User: The target is a thioredoxin-dependent peroxiredoxin from Thermoproteaceae, possibly just one domain of it: MVKEGEEAPNFELSDHNGSTIRLSDYRGRWIVLYFFPKAFTPGCTIETKEFSRLWDELEKMGVTVFGISTDSVETQRKFAEKYGVKFKLLSDHDKNASKAYGVLGLIGMAERVTFIINPEGKVVKVIKGVKPDEHPVKALEYLRAVIKVNK

The starting design is a 93-residue minibinder: EKKVKVNKDYKSNEDIDYPDAVQDQYLDAFMEFYSEPLEPGQEKSKTYTLEGNGKTHTVTFTKRIEEDETINASAELDGIPAAVSEDEVLQAQ

Which site are we looking at?

Expert: A mostly loop-built surface of the target, including Pro37, Lys38, Lys95, Lys99, the stretch from Leu104 to Arg112, and Pro132. All structures and binding effects here are computed, not measured. The starting design, our first parent, has no reliably predicted position on the target, so its contacts are unknown.

User: How does Asp17Asn/Leu77Ile/Asp87Glu, in a binder loop, strand 4 and helix 2, compare with the parent in affinity?

Expert: It is predicted to fall short, and is dropped. It removes a charge, moves a branch point and lengthens an acid, but its placement is also uncertain, so contacts offer no explanation.

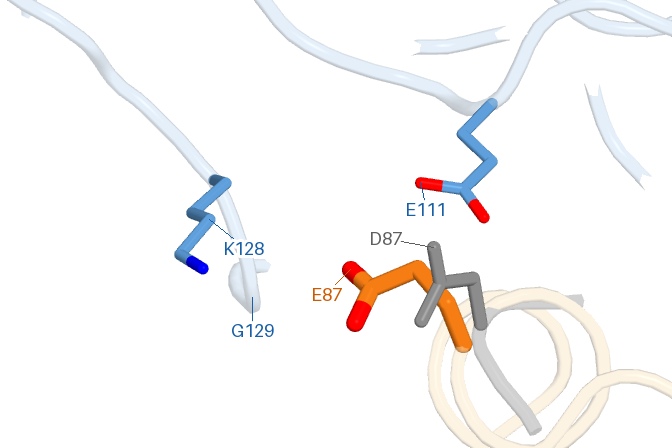
Asp87Glu near target Glu111, Lys128 and Gly129, with the parent overlaid on the new pose; close-ups show old side chains gray, new ones orange and target residues blue. Here and below, any dashes link polar atoms that lie close in one sampled model; only those that persist from model to model count as bonds in the text.

User: Does Gln91Glu, in helix 2, enhance binding?

Expert: No, it reduces predicted binding, and the parent stays. The added negative charge is the only change, though without a dependable pose its effect cannot be traced.

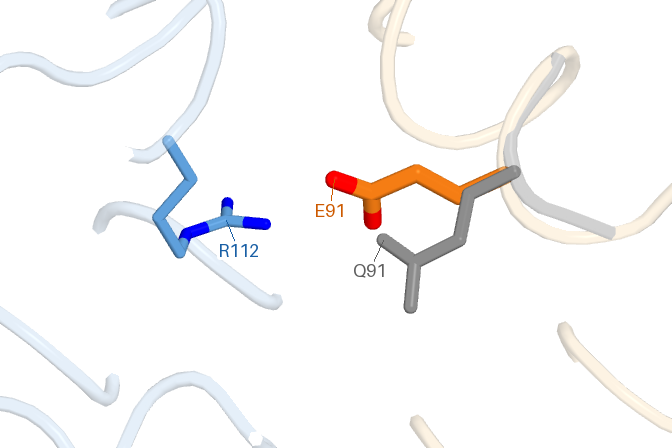
Gln91Glu near target Arg112, with the parent overlaid on the new pose.

User: What happens if we go with Leu50Val/Ala82Glu, in strands 2 and 5?

Expert: Predicted binding is roughly unchanged. A smaller hydrophobic residue and an extra acid leave the placement unresolved, and neither is kept.

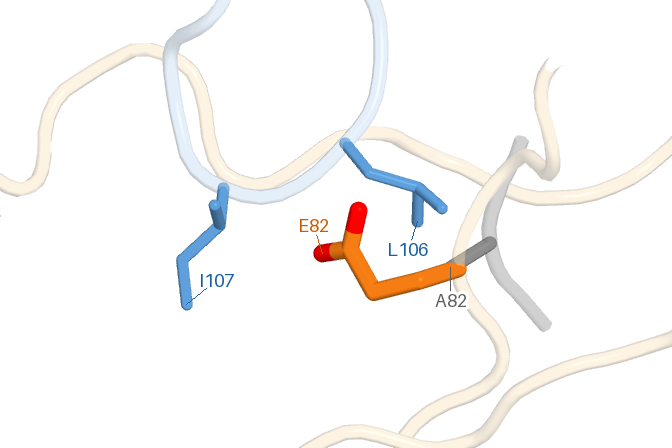
Ala82Glu near target Leu106 and Ile107.

User: Would Asp20Asn/Leu77Val, in helix 1 and strand 4, help or hurt?

Expert: Hurt, by prediction, so the pair is set aside. It gives up a charge and some hydrophobic bulk, with no trustworthy pose to show which matters.

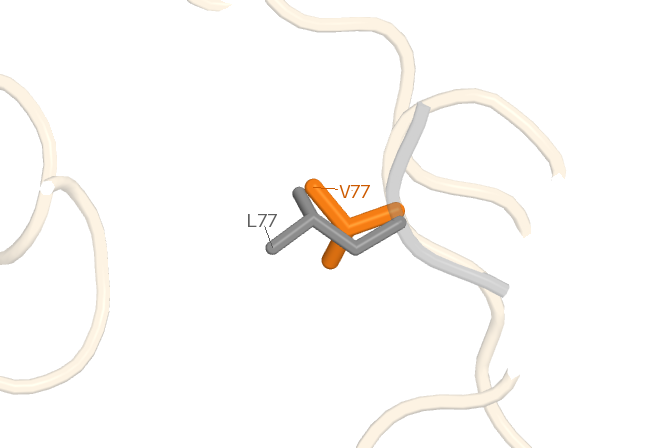
Leu77Val with the parent overlaid on the new pose and no target residue close enough to draw.

User: Does Thr49Glu/Val84Ile/Ser85Ala, in strand 2 and the loop before helix 2, undermine the parent?

Expert: Yes, computed binding weakens, and we keep the starting design. The complex is still too uncertain to suggest why.

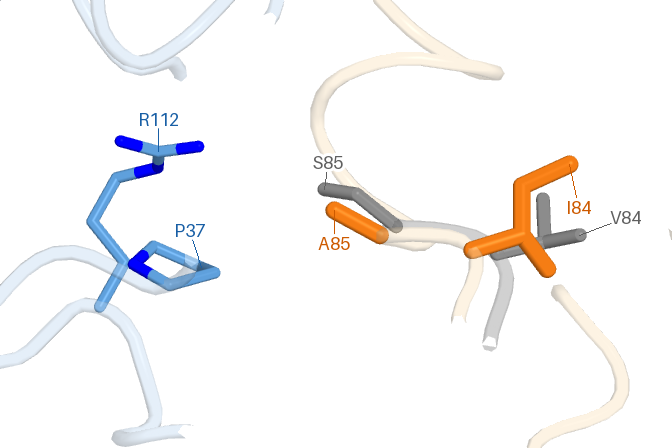
Val84Ile/Ser85Ala near target Pro37 and Arg112, with the parent overlaid on the new pose.

User: How does Glu14Asp/Ala82Gly, in the loop before helix 1 and in strand 5, compare?

Expert: It is predicted to outperform the parent and replaces it, now with a credible pose. Asp14 lies against target Lys99 and forms a salt bridge with it, while Gly82 grazes target Leu106. The shorter acid may suit that lysine, or losing a methyl may let the strand settle; the two effects are not separated.

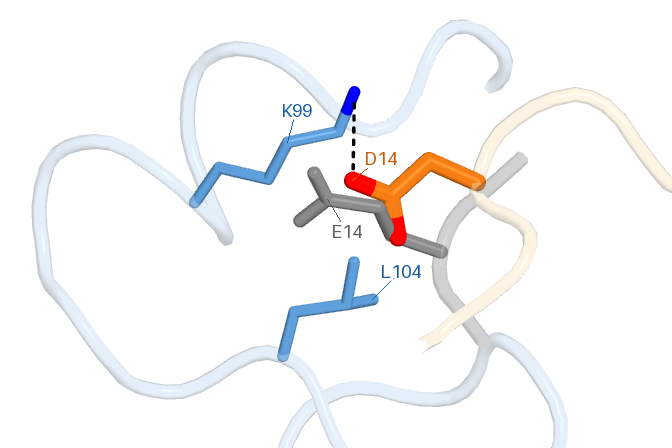
Glu14Asp near target Lys99 and Leu104.

User: Ile80, in strand 5, has no stable contact, and Glu88, in helix 2, forms a salt bridge with target Arg112. Does Ile80Lys/Glu88His enhance binding?

Expert: Yes, it enhances predicted binding and becomes the parent. Lys80 stays off the interface, while His88 rests on target Pro37, a plausible pairing of rings. Binder Asp87 takes over the bridge to Arg112, and Asp15 replaces Asp14 at Lys99, though binder Tyr10 loses a hydrogen bond to the target's Leu104 backbone. The gain may come from adding packing while neighboring acids cover both charges.

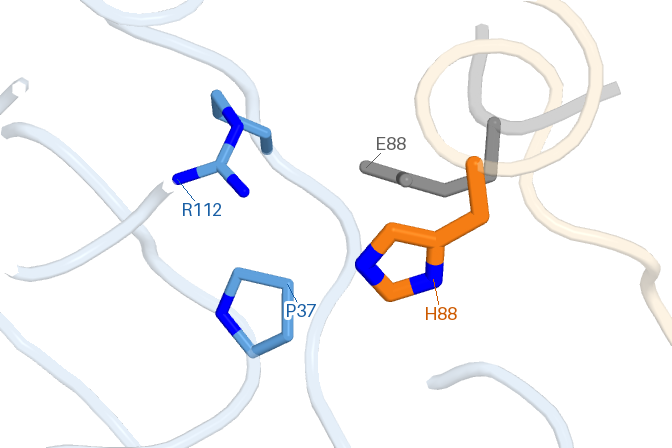
Glu88His near target Pro37 and Arg112.

User: Loop residue Tyr10 sits against target Leu104, and Leu77 against target Leu106 and Ile107. What happens with Tyr10Arg/Leu77Gln?

Expert: Predicted binding gets much weaker, and the design is rejected. The pose is no longer reliable. Both mutations put polar groups against hydrophobic side chains, where shedding water is probably poorly repaid.

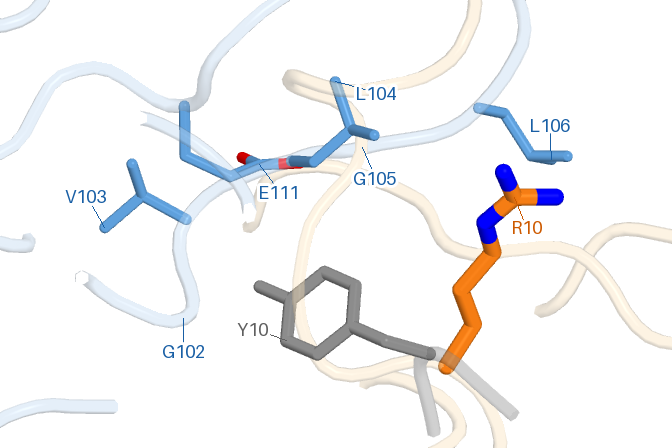
Tyr10Arg overlaid on the parent's pose, near target Gly102 through Leu106 and Glu111.

User: Loop residue Tyr18 covers target Ile107 and Gly108, Ser74 in strand 4 has no lasting contact, and Ser85 brushes target Glu111. Would Tyr18Phe/Ser74Glu/Ser85Val help or hurt?

Expert: Hurt badly, in the prediction, so the parent stands. No convincing pose remains. Losing hydroxyls at 18 and 85 could matter, as could the new charge at 74, but none is tested alone.

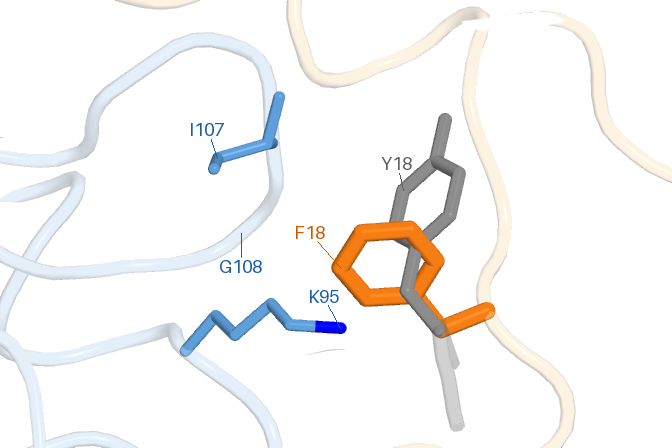
Tyr18Phe near target Lys95, Ile107 and Gly108.

User: Loop residue Asn13 holds no consistent contact, while Leu27, in helix 1, leans on target Met109. Does Asn13Trp/Leu27Ile undermine the parent?

Expert: Yes, severely by computation, and it is discarded. The placement becomes uncertain. Tryptophan may be too bulky for the loop, or isoleucine's early branch may fit the helix and Met109 less well.

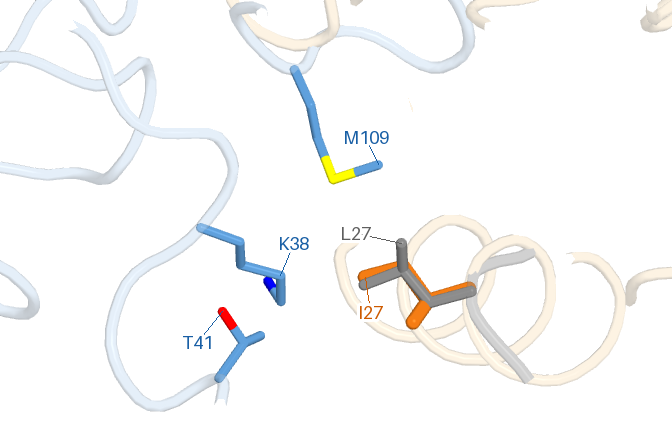
Leu27Ile overlaid on the parent's pose, near target Lys38, Thr41 and Met109.

User: Tyr18 lies over target Ile107 and Gly108, and Tyr26, in helix 1, over target Leu106, Ile107 and Met109. How does Tyr18His/Tyr26Leu compare?

Expert: Its predicted affinity falls far short, so both tyrosines stay. This design also lacks a settled pose. The smaller side chains probably cover less of the target's hydrophobic loop.

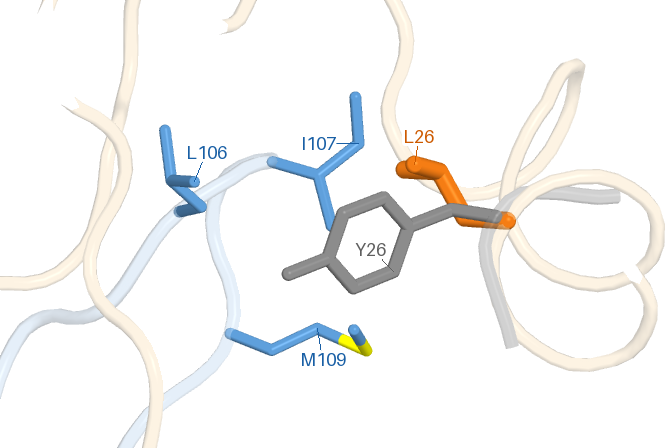
Tyr26Leu overlaid on the parent's pose, near target Leu106, Ile107 and Met109.

User: Asp17 forms a salt bridge with target Lys95; loop residue Lys8 and helix 1 residue Phe30 make no regular contact. Does Lys8Gln/Asp17Thr/Phe30Leu enhance binding?

Expert: Yes, modelled binding improves, and all three carry forward. Thr17 only skims Lys95, while Gln8 and Leu30 remain out of steady contact. The contacts do not explain the gain, but that bridge appears dispensable.

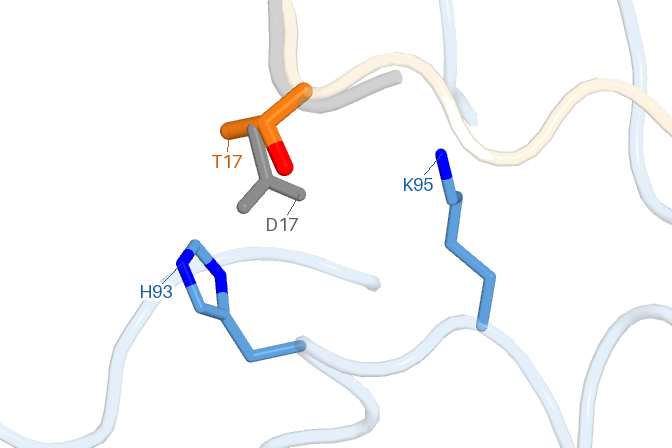
Asp17Thr near target His93 and Lys95.

User: Thr17 just reaches target Lys95, and Val59, in strand 3, has no persistent contact. What happens with Thr17Asp/Val59Ile?

Expert: Predicted binding improves, giving a new parent. The restored Asp17 lightly touches target His93 and Lys95 without remaking the bridge, and Ile59 now brushes target Leu106. Its extra carbon may extend the hydrophobic surface, or the acid may suit the nearby lysine. Either way, threonine looks unnecessary for the previous gain.

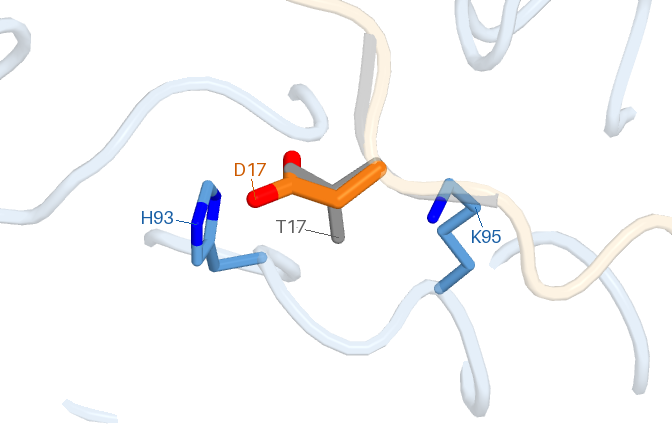
Thr17Asp near target His93 and Lys95.

User: Loop residue Lys11 grazes target Met1, Gly102 and Leu104, and Asp20 forms a salt bridge with target Lys38. Would Lys11Leu/Asp20Asn help or hurt?

Expert: Hurt greatly, as modelled, and neither is kept. The binder shifts, leaving Leu11 just touching target Leu106 and Asn20 just touching Lys38. Binder Ser12 and Tyr26 lose their packing on target Leu104 and Leu106 respectively, and Ile16 loses its backbone hydrogen bond to target Lys95. Neutralizing Asp20 may release an anchor, though Leu11 could also drive the shift.

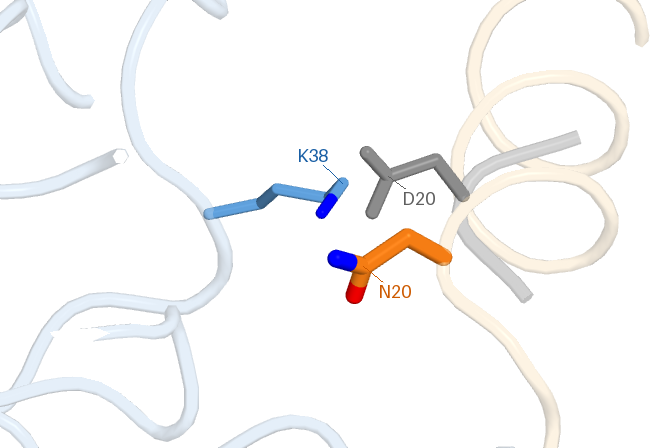
Asp20Asn near target Lys38.

User: Gln91 makes only glancing contact with target Gly43, Arg112 and Pro132. Does Gln91Met undermine the parent?

Expert: No, it is predicted to build on it, and becomes the parent. Met91 packs against Pro132. Elsewhere, binder Tyr10 settles onto target Gly105, and Asn13 gains a backbone hydrogen bond to target Lys99. This single mutation earns the credit: a flexible nonpolar chain probably suits proline better than an amide does, consistent with the earlier predicted loss for glutamate.

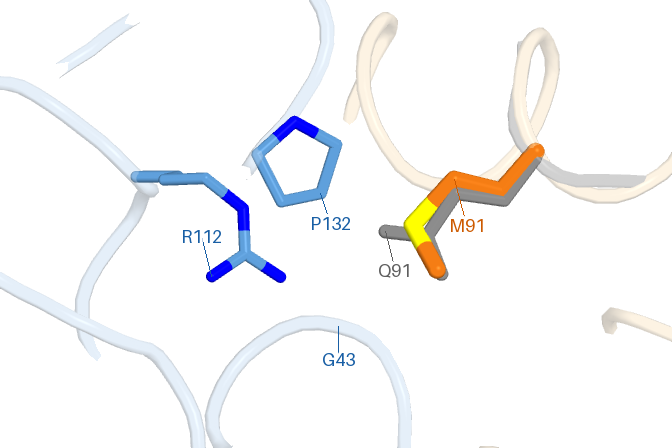
Gln91Met near target Gly43, Arg112 and Pro132.

User: Asp20 still pairs with target Lys38, and Leu27 rests on target Met109. How does Asp20Gln/Leu27Met compare?

Expert: It is predicted to bind far more weakly, so the parent remains. Met27 still packs on Met109, but Gln20 offers Lys38 only a neutral hydrogen bond. Binder Tyr10 leaves target Gly105, and the backbone bonds from Asn13 and Ile16 to target Lys99 and Lys95 disappear. The lost charge is a likely cause, as with asparagine, though Met27 may contribute.

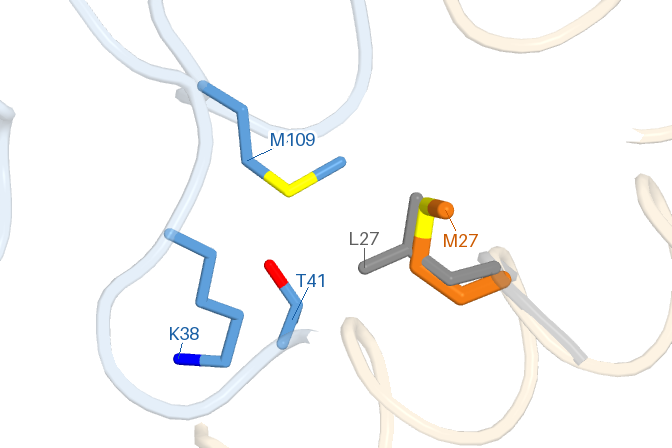
Leu27Met near target Lys38, Thr41 and Met109.

User: Loop residues Ala83 and Val84 both lightly touch target Leu106. Does Ala83Asn/Val84Ile enhance binding?

Expert: No, it reduces predicted binding and is not adopted. Asn83 hydrogen-bonds to target Glu111 and the Leu104 backbone, while Ile84 still only grazes Leu106. Binder Ser12 gains packing and a hydrogen bond at target Gly105 but loses its backbone pairing with Leu104, and Tyr10 comes off Gly105 and Leu106. The new bonds apparently do not repay that disruption.

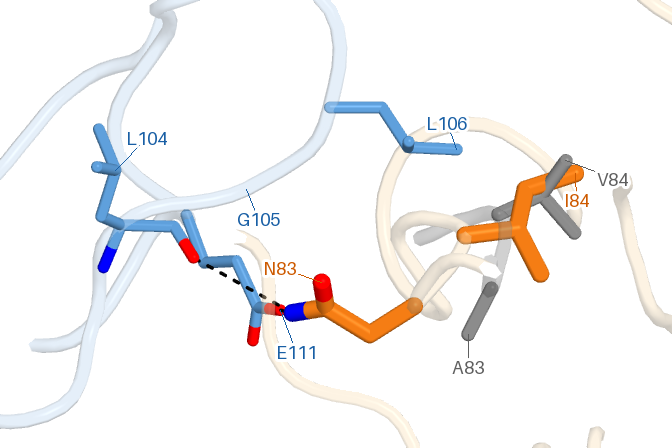
Ala83Asn/Val84Ile near target Leu104, Gly105, Leu106 and Glu111.

User: Which design is best overall?

Expert: The one completed by Gln91Met, with a confidently modelled interface and far better predicted binding than the start. It carries Lys8Gln/Glu14Asp/Phe30Leu/Val59Ile/Ile80Lys/Ala82Gly/Glu88His/Gln91Met.

Its sequence is: EKKVKVNQDYKSNDDIDYPDAVQDQYLDALMEFYSEPLEPGQEKSKTYTLEGNGKTHTITFTKRIEEDETINASAELDGKPGAVSEDHVLMAQ

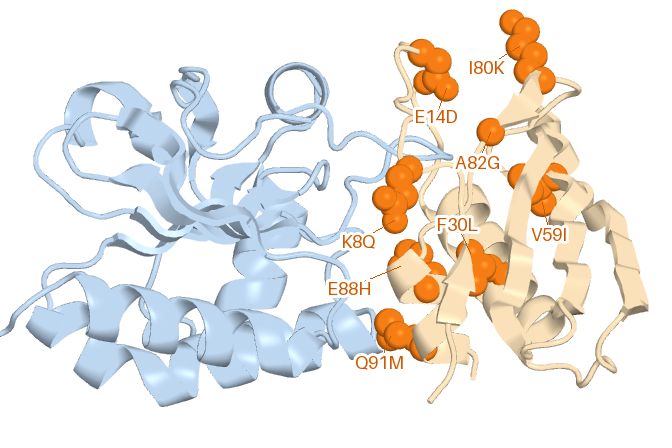
The final complex, with the target pale blue, the binder pale orange and side chains that differ from the start as orange spheres.

User: What does this target want from a binder?

Expert: The predictions favor broad hydrophobic cover over the target's Leu104 to Met109 loop, supplied by binder Tyr10, Tyr18, Tyr26, Leu27 and Leu77. Binder Ser12 pairs backbones with target Leu104, and Gln23 packs here while hydrogen-bonding to target Lys38 and the Ile107 backbone.

Around that center, they favor acids at binder positions 15, 20 and 87, facing target Lys99, Lys38 and Arg112, and a hydrogen-bonding Ser85 at target Glu111. Backbone bonds from binder Asn13, Asp14 and Ile16 hold target Lys99 and Lys95. Helix 2 does well with histidine at 88 against target Pro37 and methionine at 91 against target Pro132.

They disfavor neutralizing Asp20, shrinking the central binder residues or making them polar, and adding hydrogen bonds at the expense of Tyr10's packing. These warnings rest on combined mutations, so individual blame is uncertain; the nonpolar side chain at 91 is the only gain shown in isolation.